# Fitting a nanobody to a DUF1476 protein

A lone tryptophan sits on a helix of the target, a DUF1476 domain-containing protein, in a site mixing leucines with charged side chains. The binder is a nanobody, whose framework supports the loops CDR1, CDR2 and CDR3.

Target: MTTFDEREQAFENKFKHDEELQFRIFARRAKLIGLWAAGHLGLDGEDAAGYARQIVDVDFAEPGHRDILRRIHEDFQAKGVDISEHRIEKEMEILLEEARRQIYES

Starting nanobody: QVQLVESGGGLVQPGGSLRLSCAASRSISSFYEVGWYRQAPGKERESVASHSYDGSTYYADSVKGRFTISRDNAKNTVYLQMNSLKPEDTAVYYCTTLDLRAITLSWGQGTQVTVSS

Folding the sequences together gives this model.
Amino acid sequence: MTTFDEREQAFENKFKHDEELQFRIFARRAKLIGLWAAGHLGLDGEDAAGYARQIVDVDFAEPGHRDILRRIHEDFQAKGVDISEHRIEKEMEILLEEARRQIYES
Amino acid sequence: QVQLVESGGGLVQPGGSLRLSCAASRSISSFYEVGWYRQAPGKERESVASHSYDGSTYYADSVKGRFTISRDNAKNTVYLQMNSLKPEDTAVYYCTTLDLRAITLSWGQGTQVTVSS
Repeated sequence: MTTFDEREQAFENKFKHDEELQFRIFARRAKLIGLWAAGHLGLDGEDAAGYARQIVDVDFAEPGHRDILRRIHEDFQAKGVDISEHRIEKEMEILLEEARRQIYES
Repeated sequence: QVQLVESGGGLVQPGGSLRLSCAASRSISSFYEVGWYRQAPGKERESVASHSYDGSTYYADSVKGRFTISRDNAKNTVYLQMNSLKPEDTAVYYCTTLDLRAITLSWGQGTQVTVSS
């Protein structure tokens, strides 16, 4: 009985831990892509950090990550930055892997 | 904290060329992306060119075919070769770096480029 209870608790703890890691990984990716985008938008210092925070906030608004892609592409178009949605999506894929590495190393 | 120092700016006639340099206080091979931005008087800063870790580049439409970004890892230096300069290129040019490990975007102090007859 105790052994079965311990296994059930371990599964629940692992599932919760995995969800927490995935949340942190997505938040980190949003921050990284936000900084990348801020650089292309010509933002510096606190303005760049503020933009990255806005991108993290956008990521929390809806499931999936299409809102980040759309928001960054709209901001690029408004500033005349000729970087396609496809390129932004590719950066997000690369930065997801980097975000994963950073979270697992912490 | 990385320090970035731009040089190579100056006064040049339309159609001329300049080569900007950006010296970094540490190895530039570790940066995810390096780039150049400019700000003309009374205007917002704009991205001019960038060079990513995988060798891909970005250029603003206004400079495509005229400007070339490059880096020399051995000298810890990023370059912007500017050809066929126009009065519209007049601005302060800033070097930038994105360091993913430090999660920081860094800027230099800038170098003035003036294109005038």

Every structure and binding effect here is computed, not measured. Each candidate mutates the incumbent, the best design so far. Mutated residues belong to the nanobody, and their contact partners to the target. Numbering is sequential along each chain, not an antibody scheme.

## Candidate 1

Problem: E33 hydrogen-bonds to target W36 and H40, S52 bonds to R87, and L98 rests against W36. What does E33Y/S52H/L98I do?

Solution: It ranks far lower, with no reliable bound structure. The mutations' effects cannot be separated.

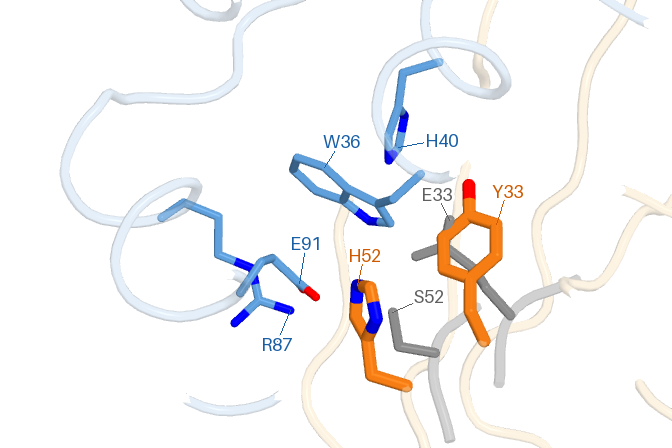
E33Y/S52H, with old side chains gray, new ones orange, and target W36, H40, R87 and E91 blue. Dashes in these pictures mark polar contacts in a single prediction; the text goes by what most predictions agree on, which may be fewer bonds.

## Candidate 2

Problem: Y32 contacts target W36, E91, I94 and L95; Y58 meets H40 and V81 through I83; L100 touches L95, E98 and Q102. How does Y32E/Y58M/L100I fare?

Solution: Predicted binding is greatly reduced. No convincing complex forms, possibly because aromatic packing is lost.

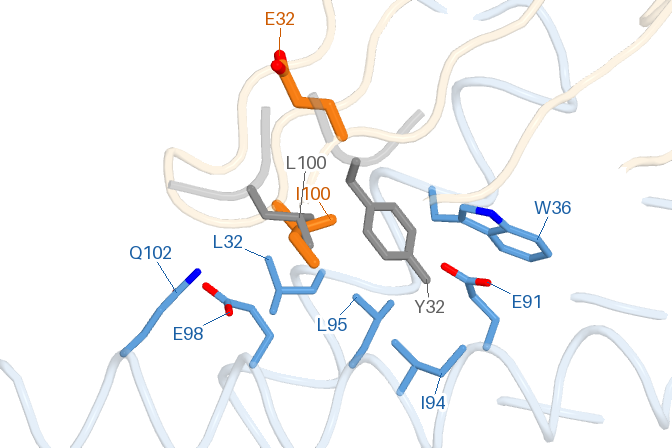
Y32E/L100I near target W36, E91, L95 and E98.

## Candidate 3

Problem: S50 in CDR2 grazes target H40. In CDR3, I103 contacts R28, K31 and L32, while T104 brushes L35. What follows from S50Y/I103L/T104E?

Solution: It ranks higher and becomes the incumbent. Y50 lies against H40 and hydrogen-bonds to R87, L103 touches R28, and E104 stays peripheral. Tyrosine may fill space that serine leaves empty, though its contribution is not isolated.

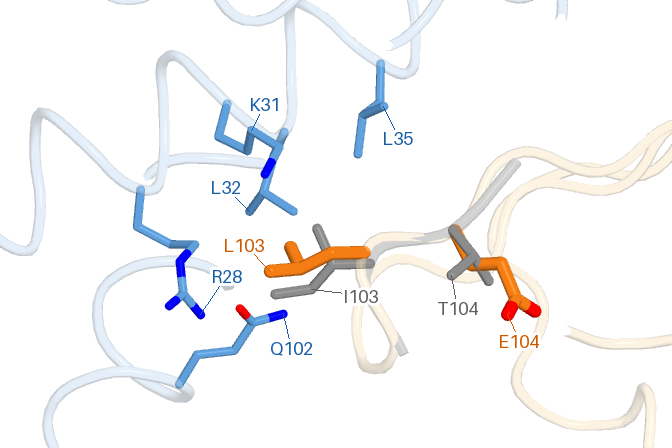
I103L/T104E near target R28, K31, L32 and L35.

## Candidate 4

Problem: S52 in CDR2 now only skims target R87. Does S52H matter?

Solution: Predicted binding is essentially unchanged, so serine stays. Histidine packs against target E91 and hydrogen-bonds to it, perhaps only repaying the cost of shedding water.

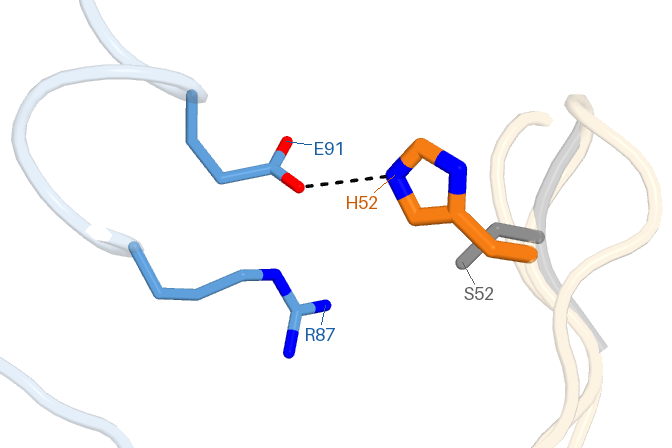
S52H near target R87 and E91.

## Candidate 5

Problem: E33 in CDR1 hydrogen-bonds to target W36 and H40 and forms a salt bridge with R87. What about E33Y alone?

Solution: This candidate ranks lower. Tyrosine leans on W36, but the polar links disappear, as does binder Y50's bond to R87. Packing apparently cannot compensate.

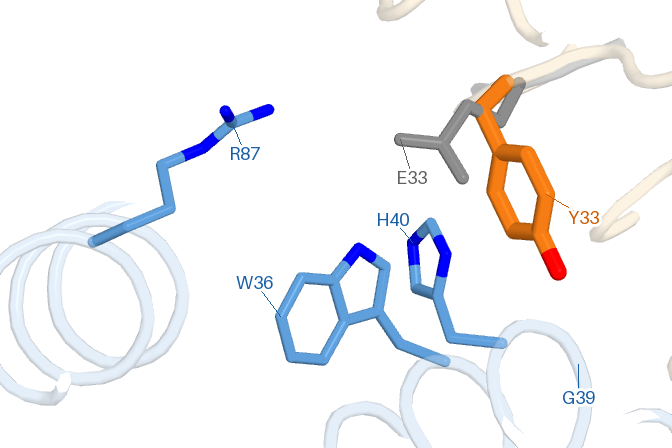
E33Y beside target W36, H40 and R87.

## Candidate 6

Problem: Y50 covers target H40 and bonds to R87. Where does Y50L rank?

Solution: Far lower, without a dependable pose. Leucine lacks the ring and hydroxyl, suggesting that hydrophobicity alone is insufficient here.

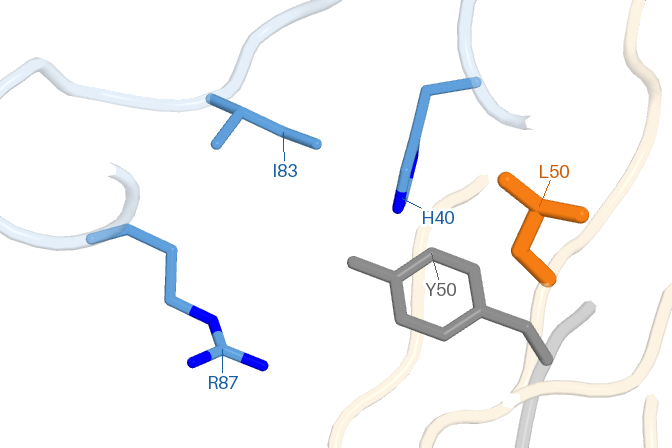
Y50L near target H40, I83 and R87.

## Candidate 7

Problem: E33 bonds to target W36, H40 and R87, Y53 touches I94, and L98 meets L35 and W36. What comes of E33Y/Y53F/L98I?

Solution: Predicted binding is sharply reduced. Y33 only packs against W36, while F53 and I98 keep their partners. Lost polar bonds may contribute, but the contacts do not explain the steeper fall than with E33Y alone.

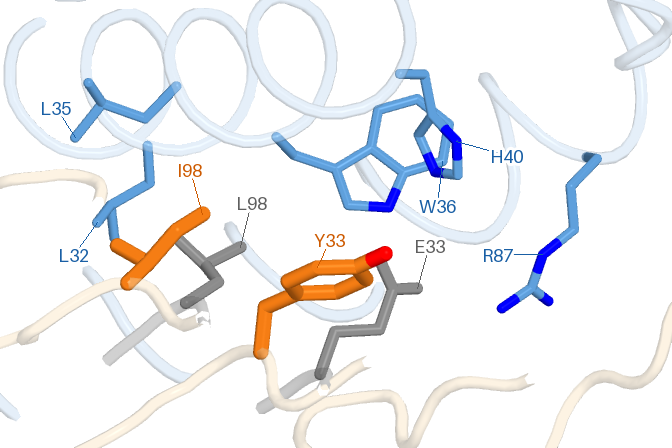
E33Y/L98I near target L35, W36, H40 and R87.

## Candidate 8

Problem: Y53 in CDR2 rests on target I94. What does Y53F do by itself?

Solution: Predicted binding is greatly improved, making this the incumbent. F53 and binder F31 now pack against target E98. Framework Y37 gains contacts with G39 and H40, while binder Y32 leaves W36 and E91. Removing the hydroxyl may let the nanobody settle differently, a benefit unseen in the previous combination.

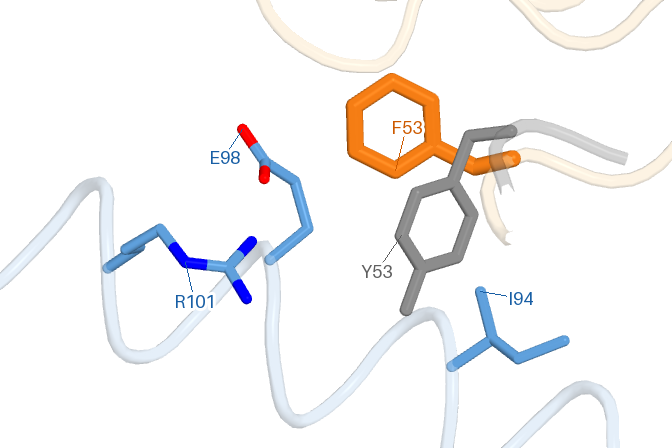
Y53F near target I94, E98 and R101, with the old binder overlaid on the new pose.

## Candidate 9

Problem: D54 in CDR2 lies against target I94. How does D54F compare?

Solution: It ranks far lower and has no trustworthy placement. Despite the hydrophobic neighbor, a ring may be too bulky, or the loop may need aspartate.

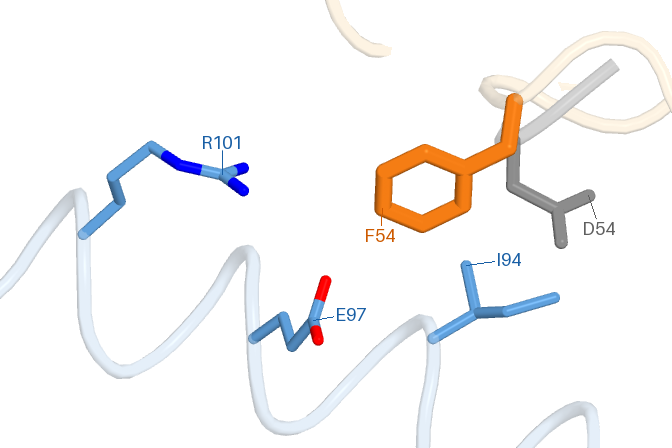
D54F near target I94, E97 and R101, overlaid on the earlier pose.

## Candidate 10

Problem: L98 in CDR3 nestles against target L35 and W36. What happens with L98N?

Solution: A large reduction in predicted binding follows. Asparagine hardly reaches either residue, and the nanobody shifts. A polar amide probably suits this greasy patch poorly.

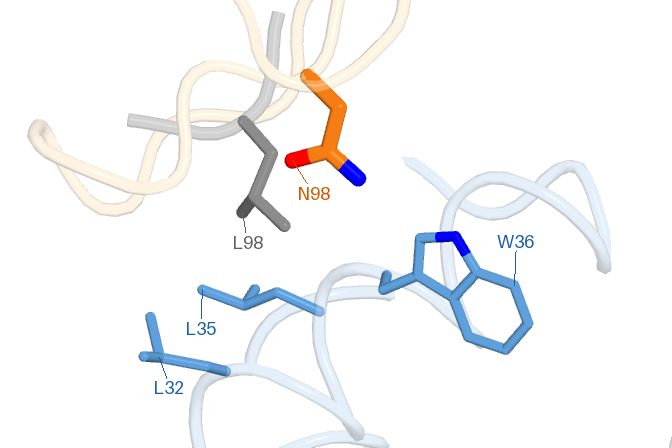
L98N beside target L32, L35 and W36.

## Candidate 11

Problem: L105 in CDR3 sits over target A38 and G39. What is the effect of L105I?

Solution: The candidate ranks far lower. Isoleucine contacts L35 and A38, and framework W107 loses its packing with G42. Branching nearer the backbone may spoil the fit against the helix.

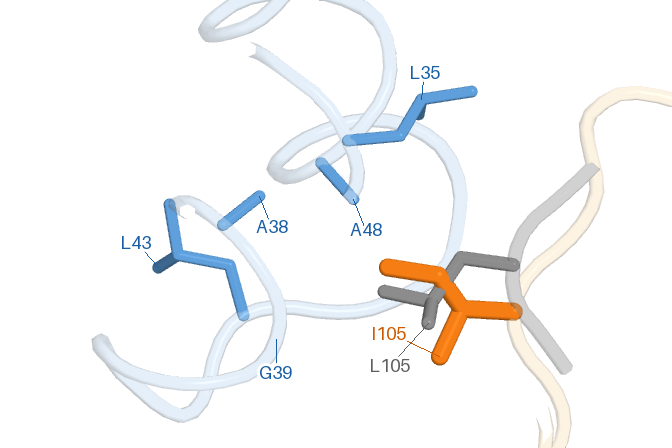
L105I near target L35, A38 and G39.

## Candidate 12

Problem: L103 touches target R28 and L32. How does L103E fare?

Solution: Predicted binding is much reduced, despite new salt bridges to R28 and K31. The nanobody moves, separating its Y50 from target W36 and its W107 from G39. Exposed charge pairs may not repay the lost packing.

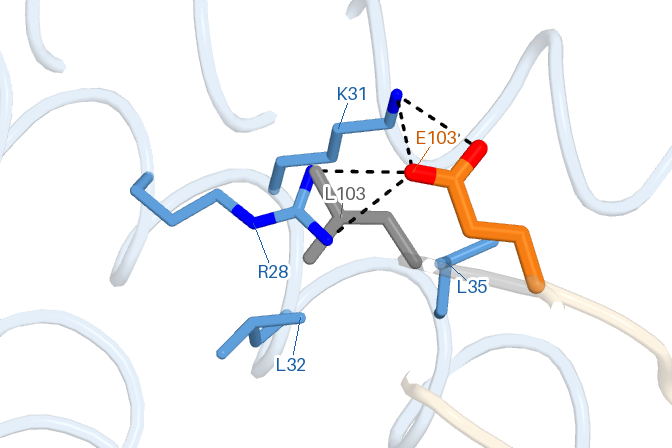
L103E near target R28, K31 and L32.

## Candidate 13

Problem: F31 contacts target E98, E33 sits near the similarly charged E91, and L105 covers A38 and G39. What does F31Y/E33P/L105Y yield?

Solution: It ranks far lower, with no settled pose. Proline could distort CDR1, or Y105 could crowd the helix; neither effect is isolated.

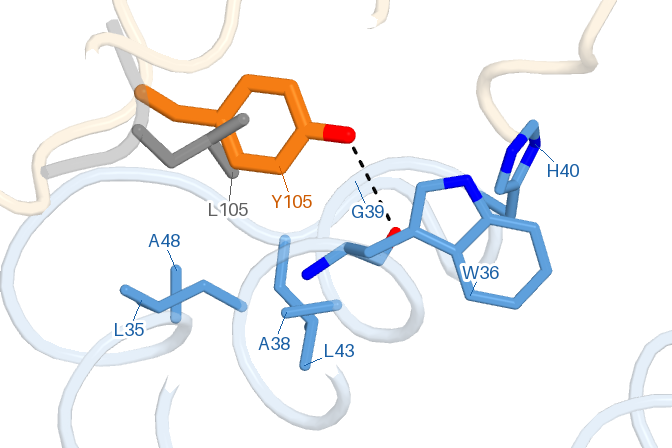
L105Y near target L35, A38 and G39.

## Candidate 14

Problem: Y58 leans on target R87, R101 forms salt bridges with E98 and E105, and L103 meets R28 and L32. Where does Y58F/R101W/L103P land?

Solution: Far below the incumbent. In a shifted pose, F58 touches R87 and K90, W101 touches L32, and P103 meets L35 and A48. Lost salt bridges and a reshaped CDR3 are plausible causes.

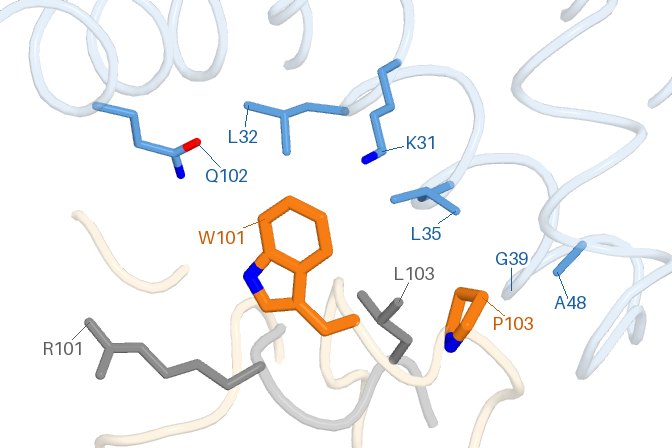
R101W/L103P near target L32, L35 and A48, with the old binder overlaid on the new pose.

## Candidate 15

Problem: S52 now hydrogen-bonds to target E91. What does S52K bring?

Solution: Predicted binding is heavily reduced, and no credible complex emerges. Histidine is tolerated in an earlier incumbent, so lysine's reach or its charge near target K90 may matter more than bulk.

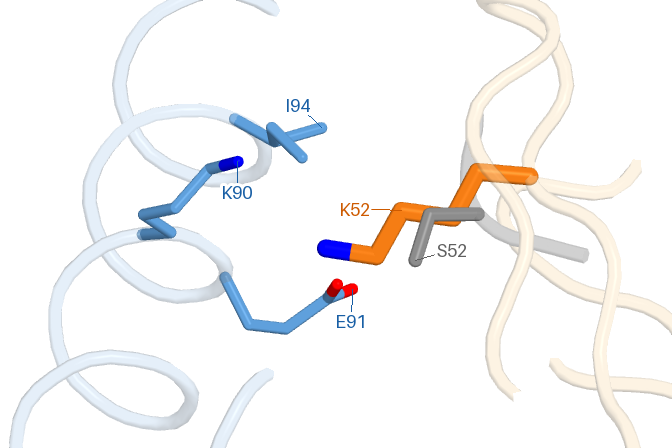
S52K near target K90, E91 and I94, overlaid on the earlier pose.

## Candidate 16

Problem: L98 still contacts target L35 and W36. What about L98T?

Solution: Threonine ranks far lower, leaving the pose uncertain. Like asparagine, it probably offers too little nonpolar surface.

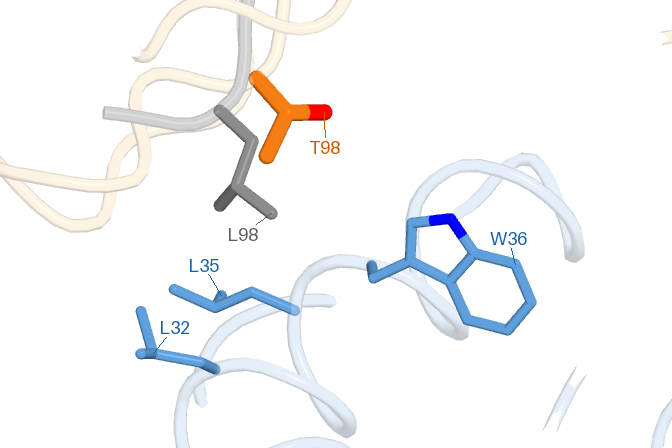
L98T beside target L32, L35 and W36.

## Candidate 17

Problem: D99 has no lasting target partner, L100 contacts L95, E98 and Q102, and L105 covers A38 and G39. How does CDR3 respond to D99S/L100I/L105Y?

Solution: Predicted binding is greatly reduced, with no reliable placement. L105Y also appears in candidate 13, making it a suspect, though never tested alone.

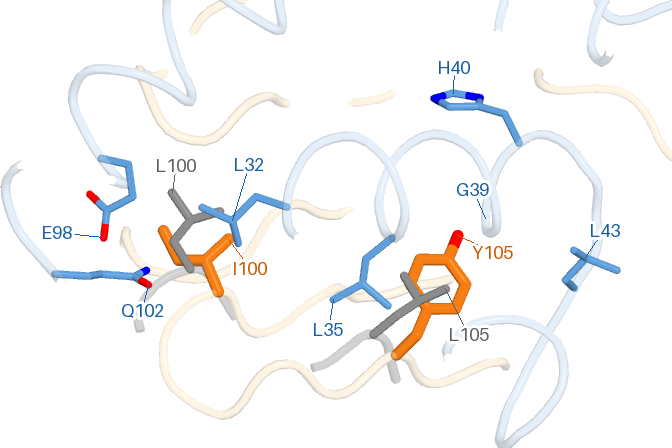
L100I/L105Y near target L35, G39, E98 and Q102.

## Candidate 18

Problem: Y50 lies against target W36 and H40, Y58 meets R87, and D99 lacks a steady contact. What results from Y50P/Y58R/D99S?

Solution: It ranks far lower. P50 retains only H40, R58 forms a salt bridge with D82, and S99 remains unengaged. Losing the ring at 50 may contribute, consistent with Y50L.

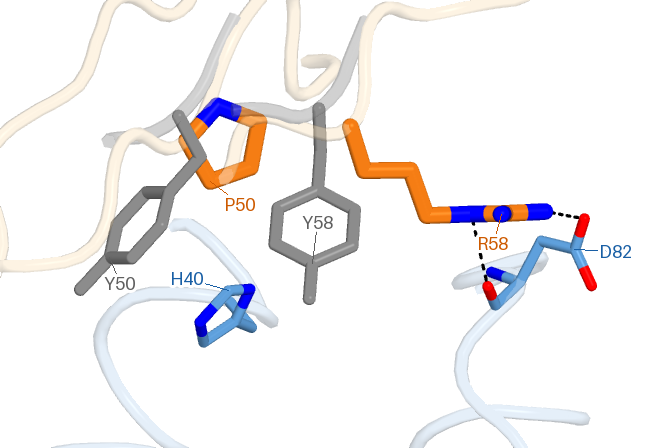
Y50P/Y58R near target H40 and D82, with the old binder overlaid on the new pose.

## What this target wants

The best design is candidate 8, carrying S50Y/Y53F/I103L/T104E. It ranks far higher than the start, with a confidently predicted interface.

Final nanobody: QVQLVESGGGLVQPGGSLRLSCAASRSISSFYEVGWYRQAPGKERESVAYHSFDGSTYYADSVKGRFTISRDNAKNTVYLQMNSLKPEDTAVYYCTTLDLRALELSWGQGTQVTVSS

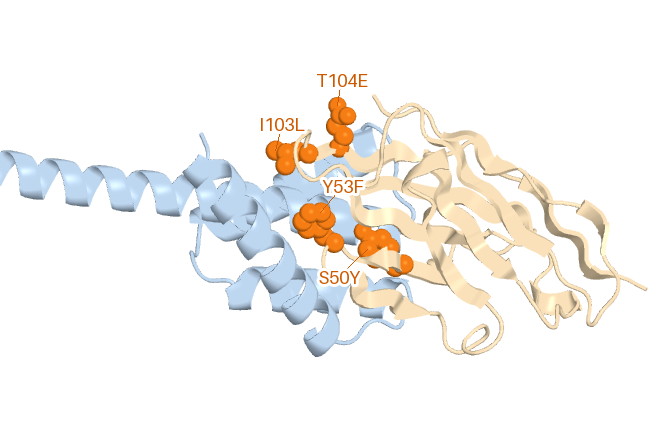
The final complex, with the target pale blue, the binder pale orange and mutated side chains as orange spheres.

The predictions favor aromatic packing from CDR2: tyrosine at 50 against target W36 and H40, and phenylalanine at 53 against E98. In CDR3 they favor leucine at 98 against target L35 and W36, at 103 beside R28 and L32, and at 105 over A38 and G39.

Around this core, binder L100 packs against target L95 and E98, and binder R101 pairs with E98 and E105, although neither is mutated alone. Framework Y37 and W107, never varied, cover the target around G39.

The predictions discourage small polar residues at binder position 98, isoleucine at 105, leucine at 50, tyrosine at 33, lysine at 52 and phenylalanine at 54. They also favor keeping well-fitted packing over trading it for new salt bridges.